Side-chain changes in a minibinder against a Thioalkalivibrio cytochrome c

The target is a cytochrome c from Thioalkalivibrio, or possibly one domain of it. The site is a largely helical stretch in which arginines lie among leucines, serines and a valine, so that positive charge borders exposed nonpolar surface. All structures and binding effects described here come from computation, and none has been measured.

Target sequence: MSFPRATSRAALVVAVLAMPLASTAAAETFQSVMQGLADDMNRVQSALFVEDFATVTEAAEAIADHPKPSLGERRRVLSAVGSRVSEFRALDQQVHDTAEGLANAARDQDLDQSIRYHARLVNACIACHSAFRDDVVSALSPENAPER

Starting minibinder sequence: NNNGDGGNSPESKALQREILETIKARIEVANEKVGDEDDEEGEKILDILTWFAITLSASLVAVKKGEATAAAKAEIRKFIKKARKVIRVLAAR

The predicted pose of the binder on its target:
């Protein structure tokens, strides 16, 4: 008779691995959101080279409607940008609106407009990063995270 | 920039300080009242404070550049008064 312990331990290992993966999928950090945006930008570029407009549309929509960071991280970002929050919001809105423009152009299979919106989207991302990235990254560092 | 003396007048600098103090006060309230856990109350508080901060930040830019008319400055002062009242209510909560 096979040992029930081996079967039980194999099931427990699968359950434990599945639970950590589920917990990871349920949480969004600012860094995870930014990594997802970077991945979607890479998908846009690769898909444009082969005129895969469905993939361009999906990636641009994911950029436009990216997940929100946690409430605590949004609060810390608000604190870090301080009196420049209207500038931060305007640059973030420009990324959103340009990504929607790219998705619409790709949905229409308009290569020329898709290329133009992609270039604008890159510029919008760089403008926000140049203005705020260091301040936001510093504010969200684990060393500077407040105790509860 | 252009020659906005209105951005550097004592009145304009006083208004700029008042705007900055109000922005700082909302940061303090956000840090006290909005925790790390997602919840509906924290979301509402942060949304209110963020909306005031965006408007105050845009007002600061306009006053600094000397682009705010006297009528616009009067509206900004009314908005500061309202924002401070809301901030006090949230802080006392």
């Amino acid at each position: 008779m096979s040992f029930p312990r081996a079967t039980s331990r194999a099931a427990l290992v699968v359950a434990v691995l599945a639970m950590p993966l589920a917990s990871t999928a349920a949480a969004e950090t600012f860094q995870s959101v930014m990594q997802g945006l970077a991945d979607d930008m890479n998908r846009v570029q690769s898909a444009l080279f082969v005129e895969d407009f469905a993939t361009v549309t999906e990636a641009a929509e994911a950029i436009a409607d990216h997940p929100k960071p946690s409430l605590g991280e949004r609060r810390r970002v608000l604190s870090a940008v301080g009196s420049r929050v209207s500038e931060f919001r305007a640059l973030d809105q420009q990324v959103h609106d340009t990504a929607e423009g790219l998705a619409n152009a790709a949905r229409d299979q308009d290569l020329d407009q898709s290329i133009r919106y992609h270039a604008r989207l890159v510029n919008a991302c760089i403008a926000c990063h140049s203005a705020f990235r260091d301040d936001v990254v510093s504010a969200l560092s684990p060393e500077n995270a407040p105790e509860r | 920039n252009n020659n906005g003396d209105g951005g550097n007048s004592p009145e304009s600098k006083a208004l700029q300080r008042e705007i900055l103090e109000t922005i700082k006060a909302r940061i303090e309230v956000a840090n006290e009242k909005v925790g790390d856990e997602d919840d509906e109350e924290g979301e509402k508080i942060l949304d209110i404070l963020t909306w005031f901060a965006i408007t105050l930040s845009a007002s600061l830019v306009a006053v600094k550049k000397g682009e705010a008319t006297a009528a616009a400055k009067a509206e900004i002062r009314k908005f500061i008064k309202k924002a401070r009242k809301v901030i006090r209510v949230l802080a006392a909560r």

The binder meets the site with its first two helices and the acidic loop between them, covering the target from about L71 to R89. Each design makes changes to the running best binder, initially the starting sequence.

For the variant with E37K and L60D, binding to the target probably deteriorates. Beforehand, E37 in the loop only grazes target L71, and L60 in the second helix only grazes target S83; afterwards, the binder cannot be placed reliably. A lysine near the target's arginines may be repelled, and aspartate may destabilize the helix, but the two effects cannot be separated.

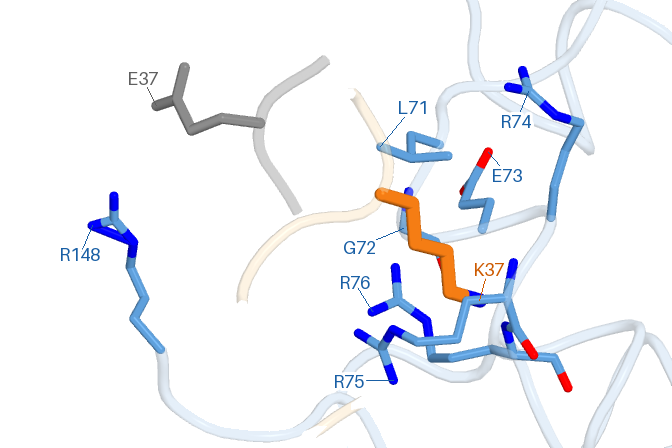
E37K laid onto the earlier pose, with the old side chain in gray, the new one in orange, and target residues including L71, R75 and R76 in blue. The close-ups each come from a single predicted structure, whose polar contacts are dashed; a bond that most other predictions lack is treated as absent in the text.

The variant with A30Q and E43D, modelled in complex with the target, is seemingly a weaker binder. A30 in the first helix has marginal contact with target R75, while E43 in the second forms a salt bridge with target R74. The variant's position is uncertain. Aspartate keeps the charge but is a carbon shorter and may not reach R74, although the larger glutamine could also be responsible.

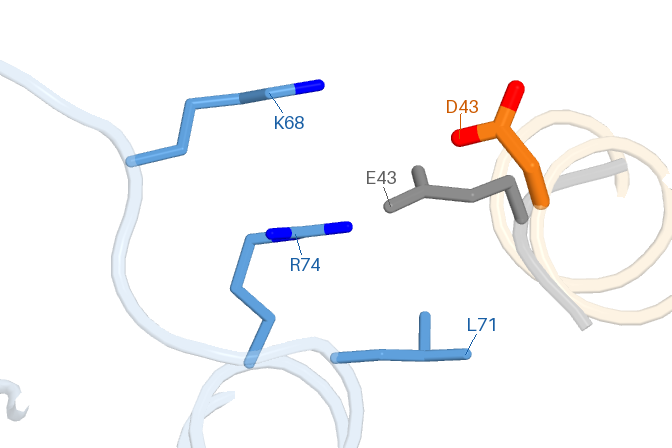
E43D superimposed on the earlier pose, beside target K68, L71 and R74.

Combining L20Y with E43Y likely disfavors complex formation. L20 in the first helix lies at the fringe of the interface, by target S83, and tyrosine at binder position 43 removes the charge that pairs with target R74. No dependable arrangement emerges, and this design alone cannot show which tyrosine matters.

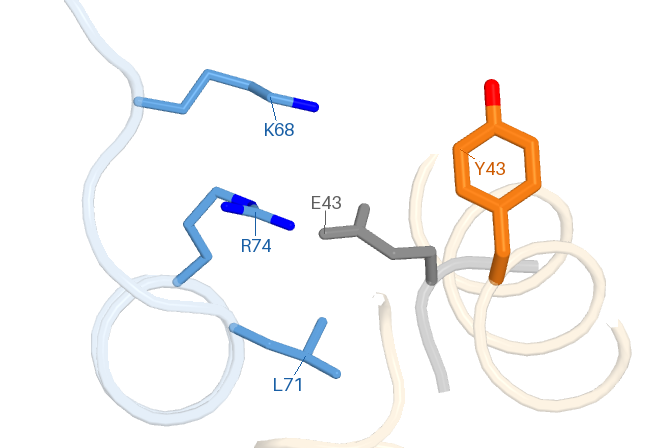
E43Y from the double variant, laid onto the earlier pose near target K68, L71 and R74.

With D38P, binding probably deteriorates. D38 in the loop hydrogen bonds to the backbone of target L71, whereas the variant has no well-defined placement. Proline lacks both a polar side chain and an amide hydrogen, and it restricts the backbone, so it may remove this bond or reshape the loop.

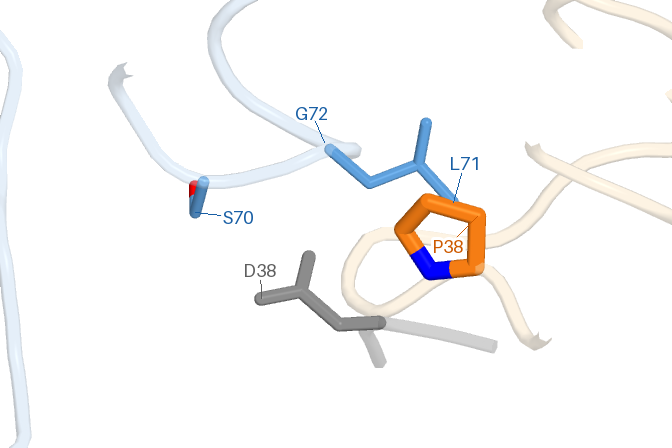
D38P overlaid on the earlier pose, with target S70, L71 and G72.

The modelled D36H variant appears to bind more weakly. D36, also in the loop, forms salt bridges with target R75 and R76, and without it the complex is no longer predicted with confidence. A mostly neutral histidine is presumably a poor substitute for a carboxylate beside adjacent arginines.

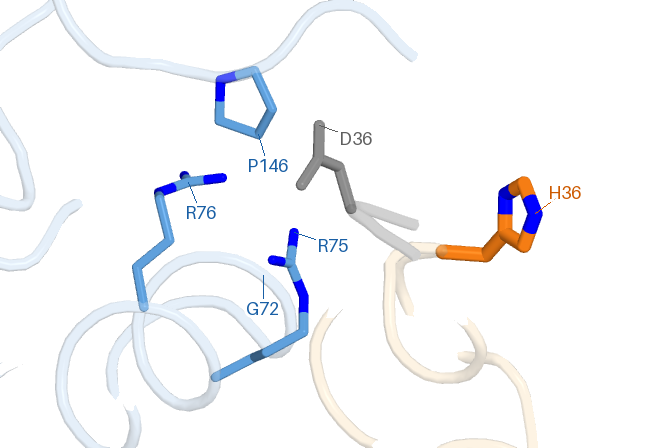
D36H laid onto the earlier pose, near target G72, R75 and R76.

G42N likely disfavors complex formation. G42 in the second helix just brushes target L71, and the asparagine variant cannot be positioned reliably. So faint a contact explains little, though glycine may leave room for the target leucine that a side chain would occupy.

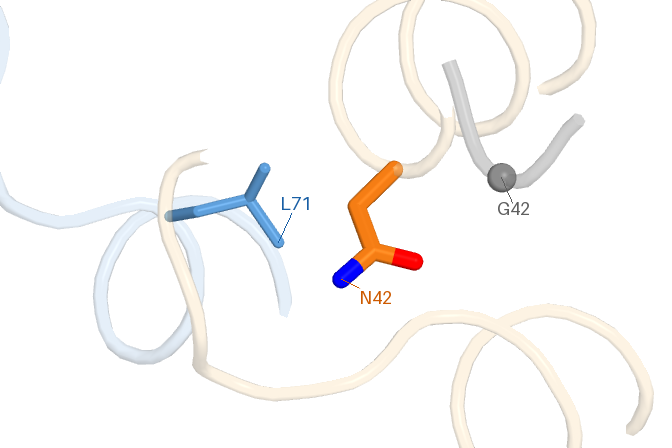
G42N beside target L71.

For E43Y on its own, binding probably deteriorates. Tyrosine cannot maintain the salt bridge to target R74, and the binding geometry again becomes uncertain. This change is thus unfavorable even without L20Y. Together with the design containing E43D, it suggests that the position needs negative charge and perhaps the reach of glutamate.

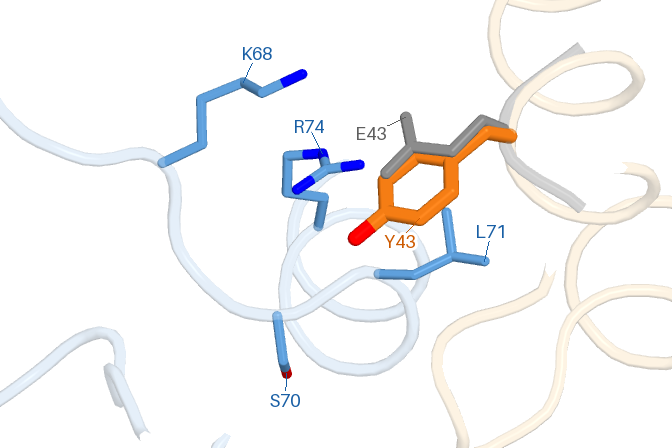
E43Y alone, superimposed on the earlier pose with target K68, S70, L71 and R74.

The variant with N8D and V29L is seemingly a stronger binder in the modelled complex, and it becomes the running best. Neither position 8, in the N-terminal loop, nor position 29, in the first helix, contacts the target consistently before or after. Elsewhere, binder I27 gains contact with target G82 and binder N31 gains a hydrogen bond to target S79, while binder T50 draws away from target L78. Added negative charge or leucine's greater helix propensity may act indirectly, but neither change can be credited alone.

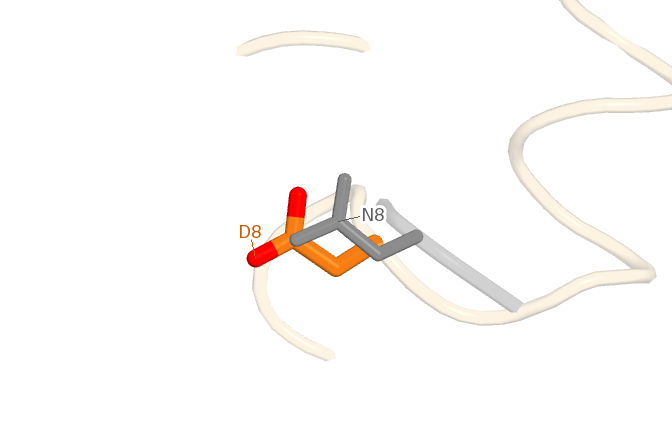
N8D, with no target residue near enough to be drawn.

G42V together with T50W likely disfavors complex formation strongly. In the running best, these second-helix positions lie in glancing contact with target L71 and L78, respectively. Both changes add bulk, and the variant has no credible placement. Crowding is a plausible cause, consistent with G42N, though either change could dominate.

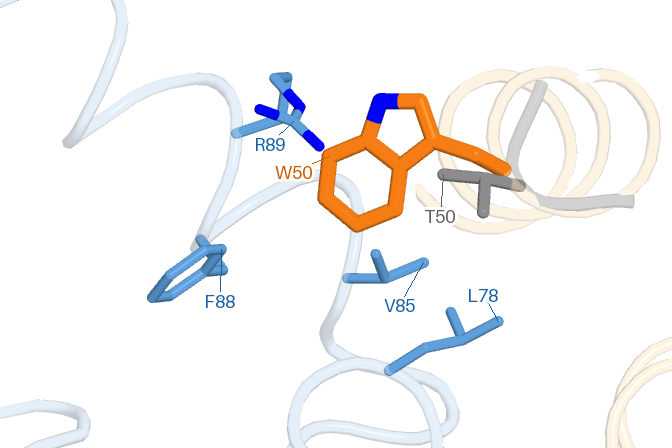
T50W laid onto the earlier pose, among target L78, V85, F88 and R89.

For the W51E variant, binding probably improves, and the change is carried forward. W51 in the second helix makes no lasting contact with the target, whereas E51 forms a salt bridge with target R89. Since this is the only change, the gain can reasonably be attributed to the glutamate, which extends the pairing of acids with arginines to the other end of the site.

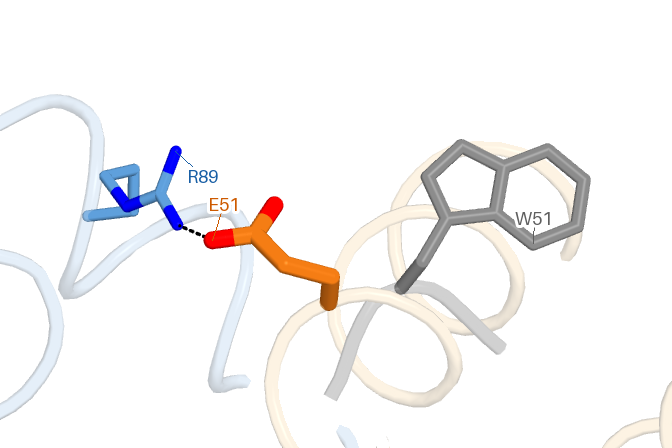
W51E with target R89.

The L46A variant is predicted to be a much weaker binder. L46 in the second helix rests against target L71, R74 and R75, and with alanine the binder loses its defined position. Leucine probably fills the space between the target leucine and the aliphatic stems of the arginines, which a methyl group cannot span.

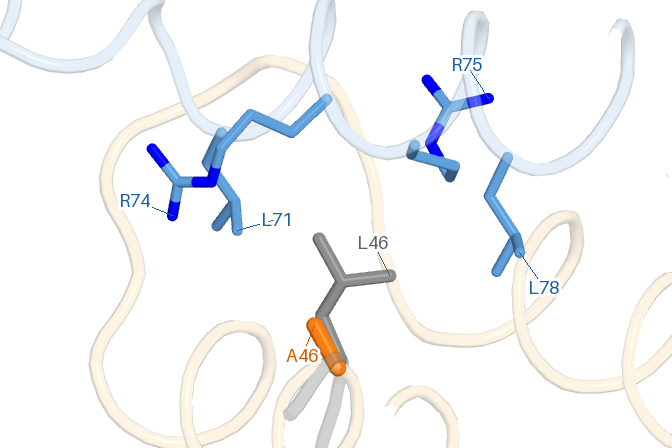
L46A overlaid on the earlier pose, facing target L71, R74, R75 and L78.

I27V likely disfavors complex formation. I27 in the first helix lies against target L78, S79 and G82, but valine retains only S79. Binder N31 also loses its hydrogen bond to that serine. Binder R26 and T50 pick up contact with target L78, apparently without compensating, which suggests that the extra carbon of isoleucine matters to the fit.

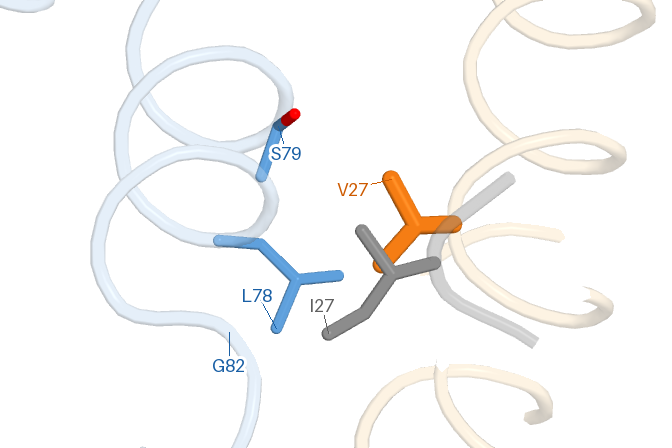
I27V with target L78, S79 and G82.

With L46Y and L60H, binding probably deteriorates. Y46 keeps the leucine's contacts with target L71, R74 and R75 and adds L78, while H60 loses a faint contact with target S83. The contacts do not readily explain the result. Tyrosine may be too large or polar for this space, or the cost may come from replacing binder L60, as it may in the design containing L60D.

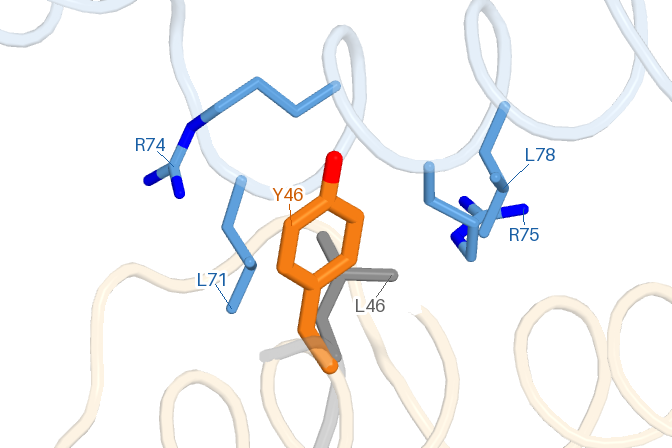
L46Y among target L71, R74, R75 and L78.

The I54K variant, modelled with the target, is seemingly a far weaker binder. I54 in the second helix nestles against target V85, S86 and R89, whereas lysine yields no trustworthy arrangement. It probably sacrifices nonpolar packing while bringing a positive charge close to the arginine.

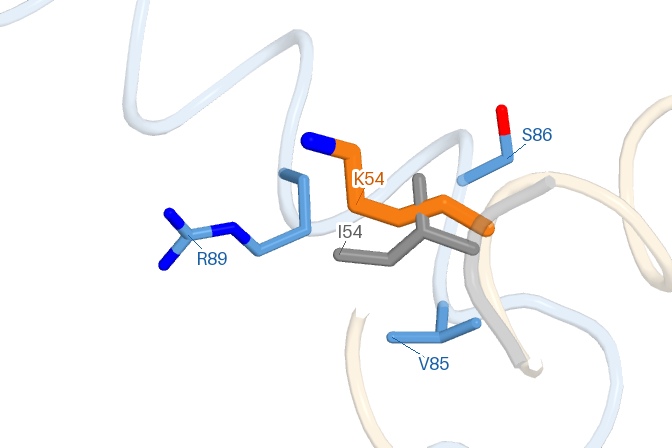
I54K beside target V85, S86 and R89.

R26L combined with D38E likely favors complex formation, and both changes are kept. In the running best, R26 in the first helix has no persistent target contact, and L26 has none either. E38 preserves the loop's hydrogen bond to the backbone of target L71 and now also lies against that residue. The longer side chain may help, as may removing a positive charge from a binder facing arginines, but their contributions are unresolved.

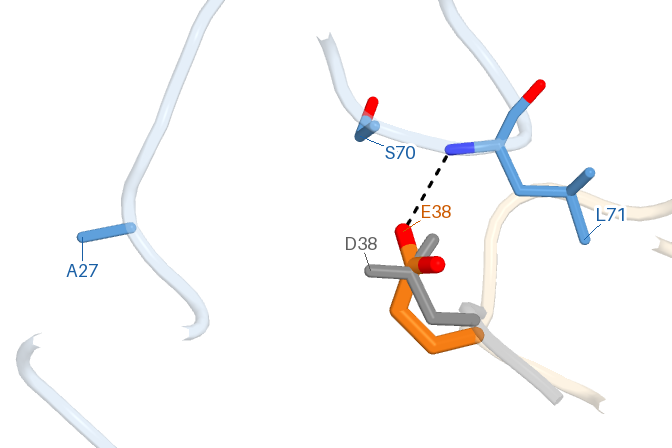
D38E with target A27, S70 and L71.

The best design overall therefore carries N8D, R26L, V29L, D38E and W51E. It is predicted to bind far better than the starting design, and its interface is modelled with confidence.

Final sequence: NNNGDGGDSPESKALQREILETIKALIELANEKVGDEEDEEGEKILDILTEFAITLSASLVAVKKGEATAAAKAEIRKFIKKARKVIRVLAAR

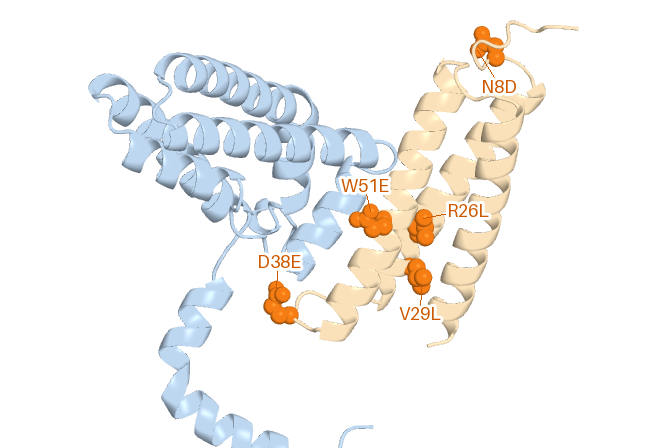
The final complex, with the target in pale blue, the binder in pale orange, and side chains that differ from the start as orange spheres.

Against this target, the predictions favor acidic side chains around a closely fitted aliphatic center. The acids are aspartate at binder position 36 for target R75 and R76, glutamate at 43 for target R74, and glutamate at 51 for target R89. The center is best served, among the residues tried, by isoleucine at 27, leucine at 46 and isoleucine at 54. Near target L71, the models prefer glycine at binder position 42 and a hydrogen-bonding residue, possibly glutamate over aspartate, at 38. Binder N31, V34, S57 and A58 supply further hydrogen bonds, although their importance is untested. The predictions argue against removing the paired acids, shortening the central nonpolar side chains, placing lysine near the target's arginines, putting proline at 38 or adding bulk at 42.